Antibody Fv substitutions against a Nostocales TPR repeat-containing protein

A helix-borne glutamine sat at the heart of the site on this TPR repeat-containing protein from Nostocales, with aliphatic and charged side chains around it. The starting antibody Fv met it with heavy CDR-H2 and CDR-H3.

Target sequence: MEIKERIGNIEGKAVTLHCLGILYANKGEIDQAIALYNQSLELNERIGNVQTKAATLHQLGILYANKGEIDQAIALYN

Starting Fv: VH: QVQLVQSGAEVKKPGASVKVSCKASGYSFNISSINWVRQAPGQGLEWMGWITPSVGDTNYAQKVQGRVTMTADTSTSTAYMDLRSLRSDDTAVYYCARLDLRDYYLGMDVWGQGTTVTVSS VL: DIVMTQTPLSLSVTPGQPASISCKSSQSLVRSNGNTSLYWYLQKPGQPPQLLIYKVSNRFSGVPDRFSGSGSGTDFTLKISRVEAEDVGIYYCMQSYNLEDTFGQGTKVEIK

The two are predicted to dock like this:
Amino acid sequence: MEIKERIGNIEGKAVTLHCLGILYANKGEIDQAIALYNQSLELNERIGNVQTKAATLHQLGILYANKGEIDQAIALYN
Amino acid sequence: QVQLVQSGAEVKKPGASVKVSCKASGYSFNISSINWVRQAPGQGLEWMGWITPSVGDTNYAQKVQGRVTMTADTSTSTAYMDLRSLRSDDTAVYYCARLDLRDYYLGMDVWGQGTTVTVSS
Amino acid sequence: DIVMTQTPLSLSVTPGQPASISCKSSQSLVRSNGNTSLYWYLQKPGQPPQLLIYKVSNRFSGVPDRFSGSGSGTDFTLKISRVEAEDVGIYYCMQSYNLEDTFGQGTKVEIK
């Protein structure tokens, strides 16, 4: 598999994970939403996609603030 | 207690397939990824890929791309690795390992006991 | 592919003496967020690997403080301040920077 095609596949997976994270968060399944957002972040870090990371970091900050983990939420925004 | 328990040893002929199972217990299966790592006799560790069981997403090492399929059954908390078109150099101990996605920077923190797959004519 | 090169490949240590293992990556492991994707695993005889160190220098839960990791960029070191009998095994560094995780060749540590 060519490296460009492989990067595109990983980018698509990262988008899917982010979107599923939103759905699980809306269902109130916070730990699973965090897990999916974190994997989306990790995949974007591996391929160097900084724009999608910003959106995912924002969603994570909201989830941690809602859990009362304010220090962790603040760390994500820095 | 967090645990990964793998299926038993397999002996296969070249050209056959093998499917190794990895059953998780003691934690929420859906918040993790399951990695597969193999070790040929007397050799080092070789990463094969991972699966995210809650969504079925996978990432395979290029060396095994096209011959491997990783799946998961969330209802039984079991991950599977199916390796096809076996060759003698696929002889190895195959490990599954958990990565907790809530702390993914932590790495592979829980490992199964290993499954020996022997490919011989 | 990122190549991980360990030296030495074998190390024989008198009990209570220090040990040092080098790991060099073929490219920088520093991500844009400053994190460095470098890990150390120990495989004791007859056992699966176990996590020792994550992100260069962080000890995993339960790992004794005689283990320390250091390094930056492409050059990394695992140190054992006083080797004990239970530390025998093969030590692997691993990177998770790009699309594929890769391990070093392993360093076998023995007691002499």
């Amino acid at each position: 598999m060519e490296i460009k095609e492989r990067i595109g596949n990983i980018e698509g997976k990262a988008v899917t994970l982010h979107c599923l994270g939103i759905l699980y968060a809306n269902k109130g399944e916070i730990d699973q939403a965090i897990a999916l957002y974190n994997q989306s972040l990790e995949l974007n870090e591996r391929i160097g996609n900084v724009q999608t990371k910003a959106a995912t970091l924002h969603q994570l900050g909201i989830l941690y603030a809602n859990k009362g983990e304010i220090d962790q939420a603040i760390a994500l925004y820095n | 207690q967090v645990q990964l328990v793998q299926s038993g040893a397999e002996v296969k002929k070249p050209g056959a397939s093998v499917k190794v199972s990895c059953k998780a217990s003691g934690y929420s299966f859906n918040i993790s990824s399951i990695n597969w790592v193999r070790q040929a006799p007397g050799q080092g560790l070789e990463w094969m890929g991972w699966i995210t069981p809650s969504v079925g997403d996978t990432n395979y090492a290029q060396k095994v791309q096209g011959r491997v399929t990783m799946t998961a059954d969330t209802s039984t908390s079991t991950a599977y690795m199916d390796l096809r078109s076996l060759r003698s150099d696929d002889t190895a101990v195959y490990y599954c390992a958990r990565l907790d996605l809530r702390d993914y920077y932590l790495g592979m923190d829980v490992w199964g006991q290993g499954t020996t797959v022997t490919v011989s004519s | 592919d990122i190549v991980m090169t360990q030296t030495p490949l074998s190390l024989s240590v008198t009990p209570g003496q220090p040990a040092s293992i080098s790991c060099k990556s073929s490219q920088s492991l520093v991500r844009s967020n400053g994190n460095t994707s470098l890990y150390w695993y120990l495989q004791k005889p007859g056992q699966p690997p176990q996590l020792l160190i994550y992100k260069v220098s962080n000890r995993f839960s339960g790992v004794p403080d005689r283990f320390s990791g250091s390094g930056s960029g492409t050059d990394f070191t695992l140190k054992i301040s006083r080797v004990e009998a239970e530390d025998v095994g093969i030590y692997y560094c691993m990177q998770s920077y790009n699309l594929e995780d890769t391990f070093g060749q392993g360093t076998k540590v023995e007691i002499k």

Every structure and every effect on binding described here came from a model's predictions, and none was measured. Binder residues are marked heavy or light, and unmarked residues belong to the target. Numbering is sequential along each chain and follows no antibody scheme. Each candidate was built on the best design so far and compared with it.

1. Heavy W50→F / light N98→E changed a CDR-H2 tryptophan lying against Q39 and L43 and a CDR-L3 residue whose backbone hydrogen-bonded to R46. The modelled interface deteriorated. No reliable pose emerged; the smaller ring may have covered the helix less well, but neither substitution was tested alone.

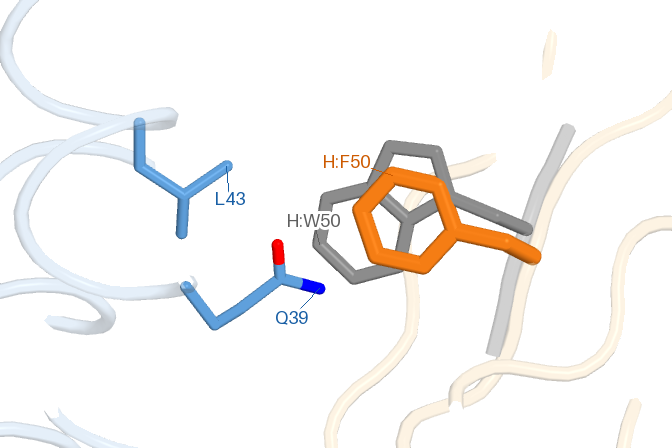
Heavy W50→F, with the old side chain in gray, the new one in orange and target Q39 and L43 in blue. Throughout, dashed lines are the polar contacts of just the one model drawn; the text counts only contacts that most of the models share.

2. Heavy N30→T replaced a CDR-H1 asparagine that only grazed Q32. It was computed to be favorable and was carried forward. The threonine hydrogen-bonded to Q32 through backbone and side chain, while heavy I31 gained contact with Q32 and heavy R102 with A35, suggesting a better-seated loop.

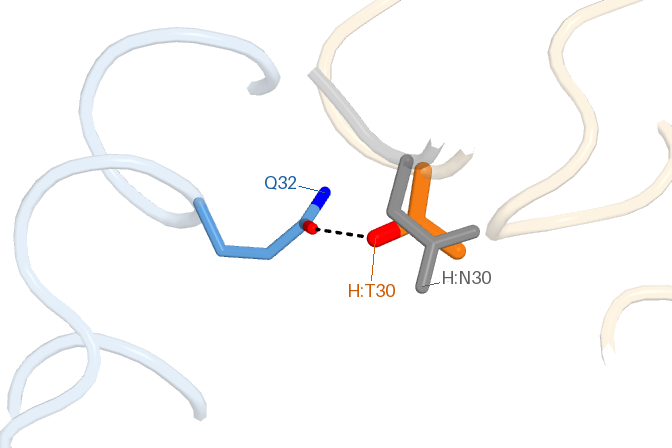
Heavy N30→T beside target Q32.

3. Heavy T52→H exchanged a CDR-H2 threonine that touched and hydrogen-bonded to Q39. The substitution was expected to reduce affinity. The Fv could not be placed with confidence, perhaps because an imidazole was too bulky to stand in for the hydroxyl.

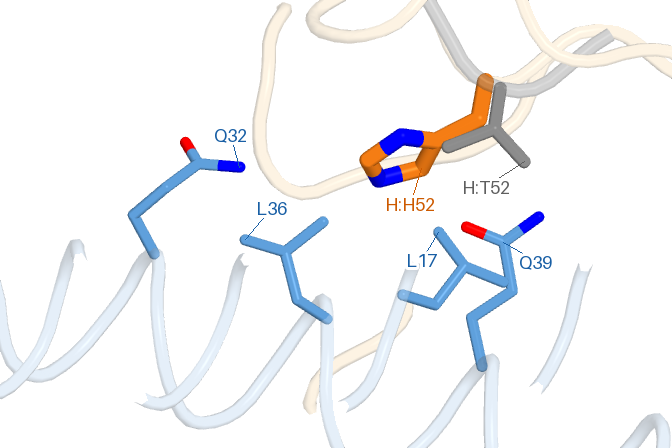
Heavy T52→H with target L17, Q32, L36 and Q39.

4. Light S32→T added a methyl group to a CDR-L1 residue in marginal contact with V50 and K53. Predicted affinity was essentially unchanged, and serine stayed. The threonine merely brushed V50, as might be expected at the rim of the site.

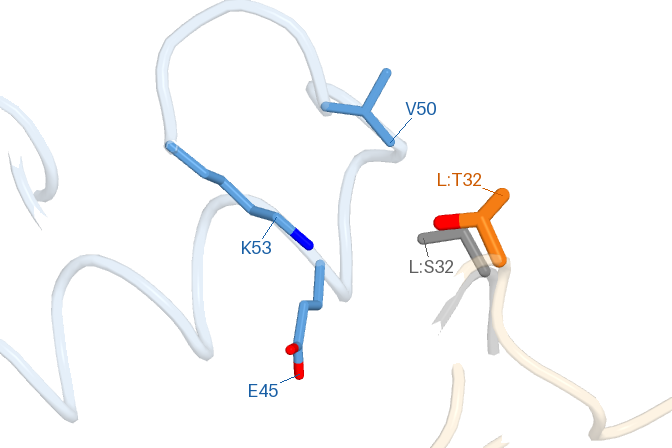
Light S32→T with target E45, V50 and K53.

5. Heavy T52→H / heavy Y104→N altered both the hydrogen-bond partner of Q39 and a CDR-H3 tyrosine resting on N38 and E42. The pair was computed to be unfavorable. Its pose was uncertain, and since the histidine had been harmful alone, the asparagine's share was unknown.

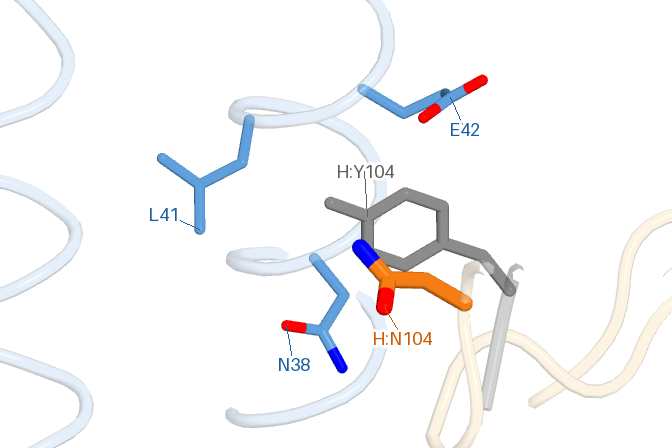
Heavy Y104→N with target N38, L41 and E42.

6. Heavy I31→P / heavy L101→P put prolines in CDR-H1 and CDR-H3. The isoleucine had touched Q32 and A35; the leucine had covered A35 and Q39, its backbone bonded to N38. The modelled interface deteriorated sharply, leaving no dependable pose. Proline restricts the backbone and may have distorted either loop.

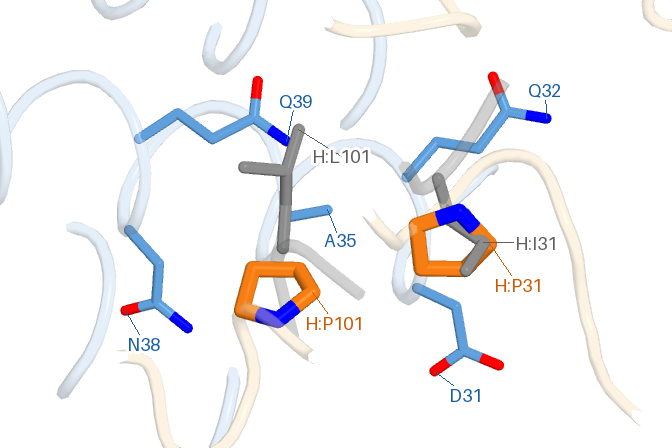
Heavy I31→P / heavy L101→P with target D31, Q32, A35, N38 and Q39.

7. Light N33→Y enlarged a CDR-L1 residue that just reached E45. The change was computed to be neutral and was not kept. The tyrosine lay against E45, V50 and K53, but light R31 lost its packing with R46 and heavy N59 with I10, possibly cancelling the gain.

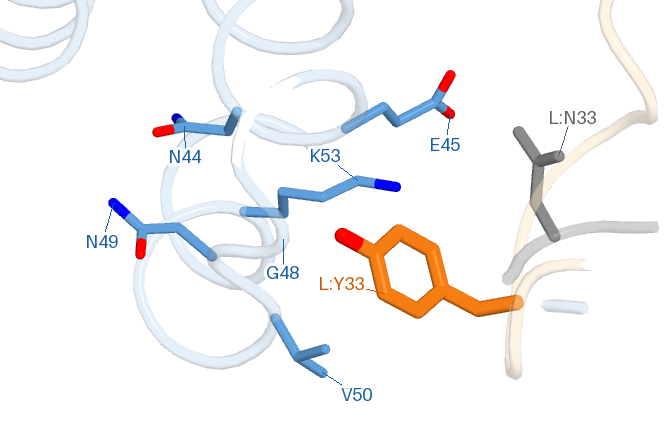
Light N33→Y with target residues including E45, V50 and K53.

8. Light L99→Y replaced a CDR-L3 leucine nestled among R6, I10 and I47. This was expected to reduce affinity greatly. No trustworthy pose was found, and the longer, rigid side chain probably fitted this patch poorly.

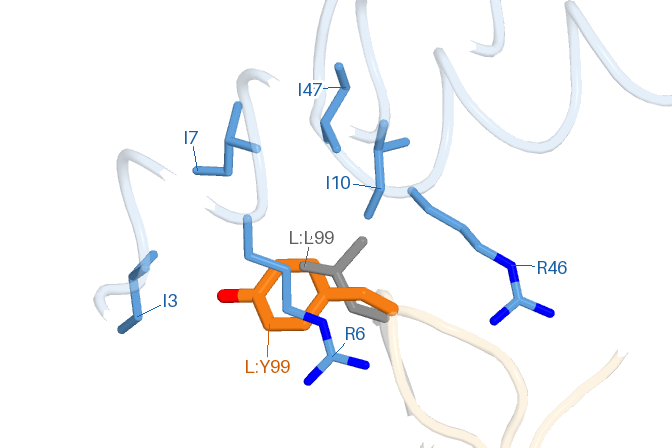
Light L99→Y with target residues including R6, I7, I10 and I47.

9. Heavy S33→F placed a ring where a CDR-H1 serine had lightly touched Q39. It was computed to be strongly unfavorable. The complex had no well-defined pose, plausibly because there was little room so near the central helix.

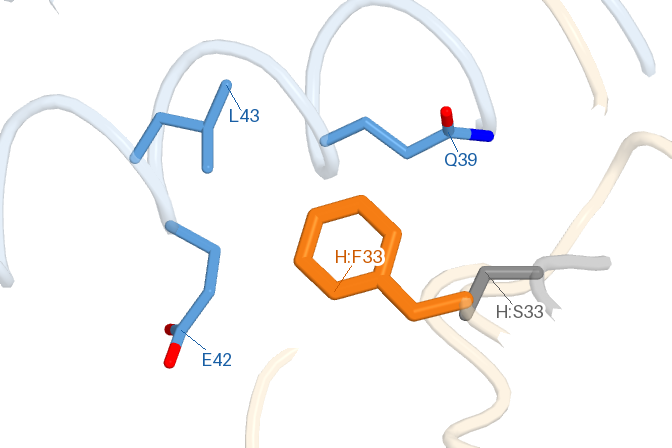
Heavy S33→F with target Q39, E42 and L43.

10. Light L99→Q / light D101→Q changed the CDR-L3 leucine against R6, I10 and I47 and the aspartate salt-bridged to R46. The modelled interface deteriorated severely, with no reliable placement of the Fv. Loss of hydrophobic packing, of the charge pair or of both could have been responsible.

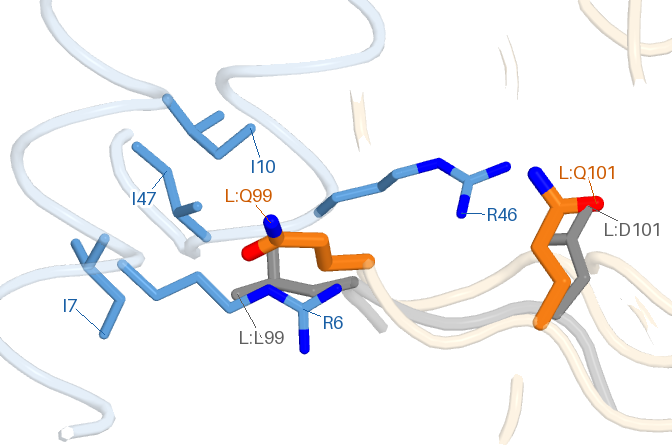
Light L99→Q / light D101→Q laid onto the earlier design's pose, with target R6, I7, I10, R46 and I47.

11. Heavy D57→I / heavy Y105→R replaced a CDR-H2 aspartate lying against K13 and a CDR-H3 tyrosine without a steady partner. Expected to enhance affinity, both were retained. The isoleucine spanned K13, T16 and L17, and the arginine formed a salt bridge with E45. Nearby, heavy V55 shifted from L17 to L36, and heavy T30 traded its backbone bond to Q32 for packing. Either the wider nonpolar contact or the charge pair may have helped.

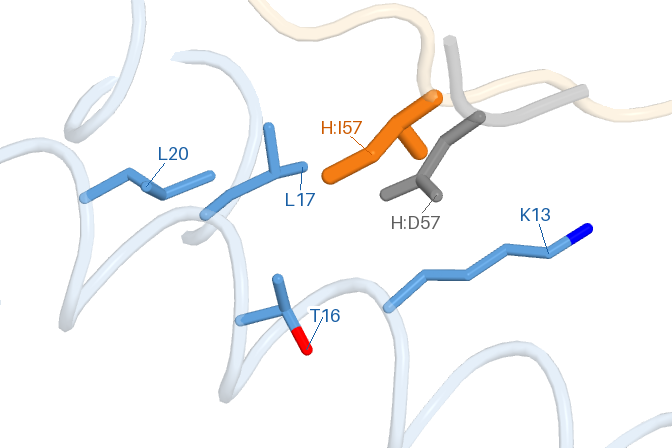
Heavy D57→I with target K13, T16, L17 and L20.

12. Heavy L101→F / light L99→Y made two leucines aromatic, the first on A35 and Q39, the second by then on R6 and I7. The combination was computed to be highly unfavorable. The phenylalanine added packing with N38 and E42 and the tyrosine with I10, yet heavy W50 left Q39 and heavy R102 lost its salt bridge to D31. The rings may have displaced their neighbors, and the tyrosine had already been damaging alone.

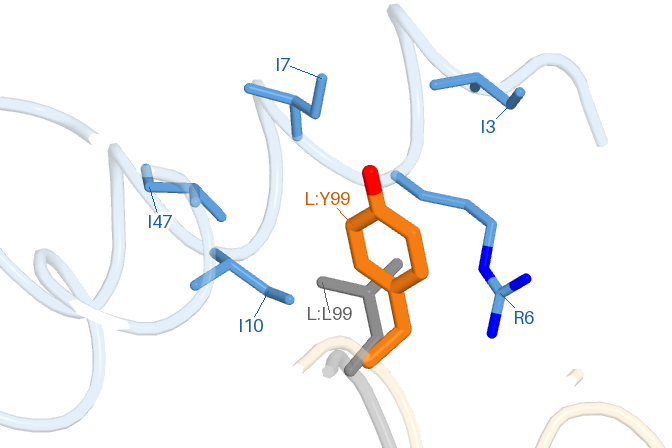
Light L99→Y with target I3, R6, I7, I10 and I47.

13. Heavy T30→Q / heavy Y104→N changed the threonine bonded to Q32 and the tyrosine that covered N38 and E42 and bonded to E45. The modelled interface deteriorated. The glutamine touched Q32 without a hydrogen bond, the asparagine held no steady contact, and heavy R105 and light R31 lost their salt bridges to E45, the latter turning to E42. The tyrosine may have organized this region, although its effect was not isolated.

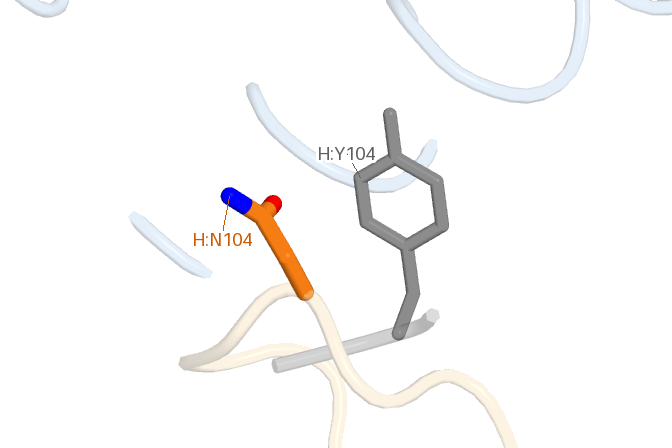
Heavy Y104→N, with the old binder laid onto the new pose and no target residue near enough to draw.

14. Heavy L101→R put a charge on the CDR-H3 position covering A35 and Q39. This was expected to reduce affinity. The arginine kept those contacts and the backbone bond to N38 and added a salt bridge to E42, while heavy Y104 lost its packing there. The new charge pair perhaps failed to repay that loss and the cost of shedding water.

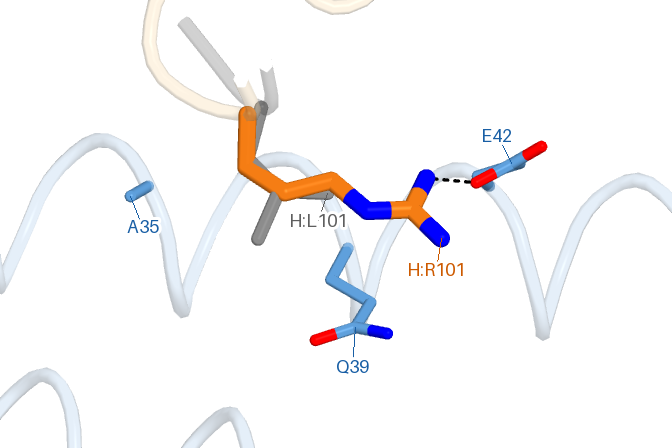
Heavy L101→R with target A35, Q39 and E42.

15. Heavy S54→I replaced a CDR-H2 serine whose backbone hydrogen-bonded to Y24. The modelled interface improved, and this became the best design so far. The isoleucine settled against Y24, Q32 and L36. Covering that largely nonpolar patch apparently outweighed losing the bond and the packing of heavy T30 against Q32.

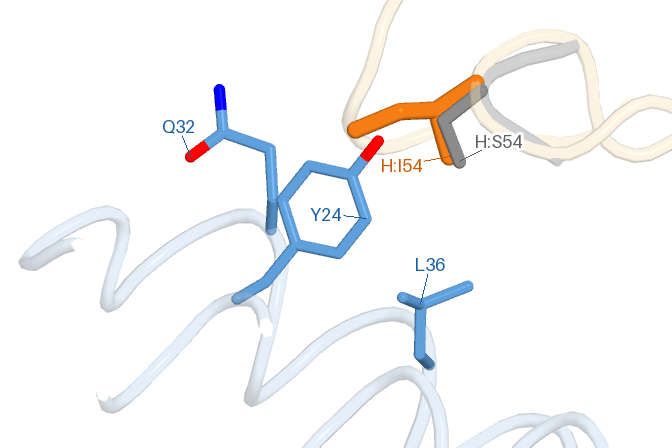
Heavy S54→I with target Y24, Q32 and L36.

16. Heavy L99→K / heavy D103→I changed two CDR-H3 residues that had no consistent target contact. The pair was computed to be favorable and was kept. The lysine salt-bridged to E42 despite the nearby positive R46, whereas the isoleucine only skimmed N38. Heavy R102 and heavy R105 gained packing with D31 and E42, respectively, and the heavy Y60 backbone bonded to R6. Both substitutions made the loop more positive, which likely suited this acidic stretch.

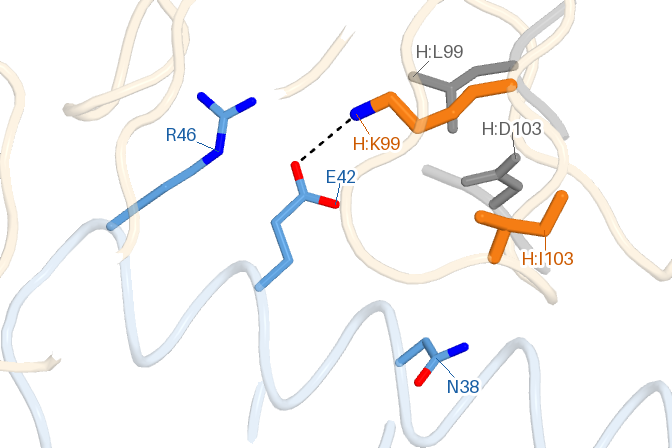
Heavy L99→K / heavy D103→I with target N38, E42 and R46.

17. Heavy S33→A / heavy R105→P altered the serine at the edge of Q39 and the arginine paired with E42 and E45. Together they were expected to reduce affinity. The alanine still grazed Q39, but the proline made no lasting contact, and heavy R102 lost its backbone bond to N38. The proline seemed the likelier cause, though it was not tested alone.

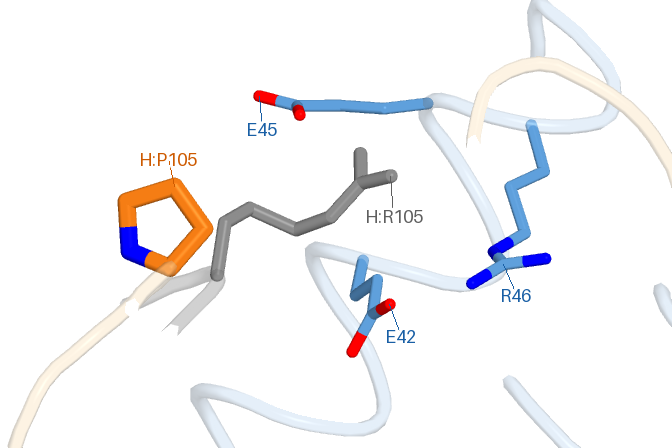
Heavy R105→P with target E42, E45 and R46.

18. Heavy I57→L swapped the CDR-H2 isoleucine on K13, T16 and L17 for its isomer. The modelled interface held about level, so isoleucine remained. Leucine touched the same residues, suggesting that branching mattered little here.

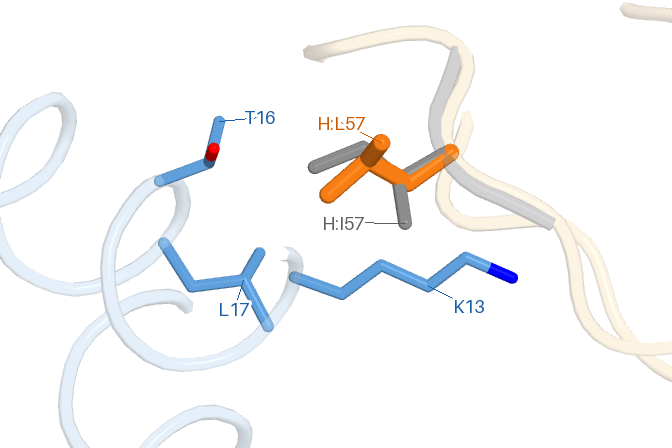
Heavy I57→L with target K13, T16 and L17.

The best design overall was candidate 16, carrying heavy N30→T / S54→I / D57→I / L99→K / D103→I / Y105→R with the light chain unchanged. Its modelled interface was far better than the starting one, and was predicted with moderate confidence.

Final Fv: VH: QVQLVQSGAEVKKPGASVKVSCKASGYSFTISSINWVRQAPGQGLEWMGWITPIVGITNYAQKVQGRVTMTADTSTSTAYMDLRSLRSDDTAVYYCARKDLRIYRLGMDVWGQGTTVTVSS VL: DIVMTQTPLSLSVTPGQPASISCKSSQSLVRSNGNTSLYWYLQKPGQPPQLLIYKVSNRFSGVPDRFSGSGSGTDFTLKISRVEAEDVGIYYCMQSYNLEDTFGQGTKVEIK

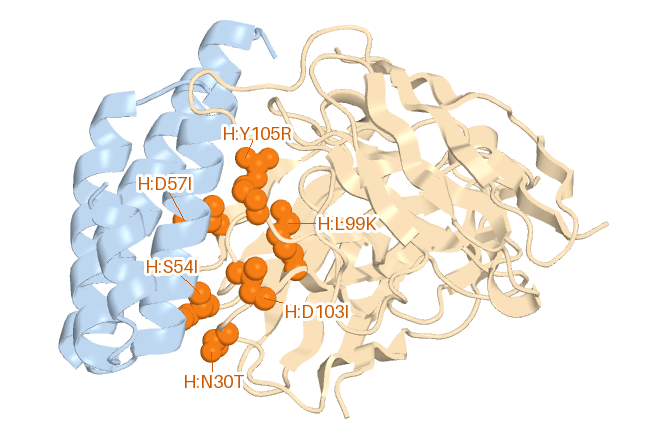
The whole final complex, with the target in pale blue, the binder in pale orange and side chains that differ from the start as orange spheres.

Against this target, the predictions favored a close fit around Q39, supplied by heavy W50, the hydroxyl of heavy T52, heavy L101 and a small residue at heavy 33. They favored threonine at heavy 30 to bond with Q32, isoleucine at heavy 54 over Y24 and L36, and isoleucine or leucine at heavy 57 along K13, T16 and L17. The acidic D31, E42 and E45 were best matched by a positive CDR-H3, with heavy K99, heavy R102 and heavy R105 around the aromatic heavy Y104. In the preferred designs, light L99 covered I10 and I47, while acidic light E100 and light D101 paired with R6 and R46.

The predictions disfavored rings at heavy 33, heavy 52 and light 99, and arginine at heavy 101. Combinations that put proline in the contacting loops, shrank heavy W50 or heavy Y104, or neutralized light D101 also fared poorly. Extra bulk at light 32 or light 33 brought no predicted gain.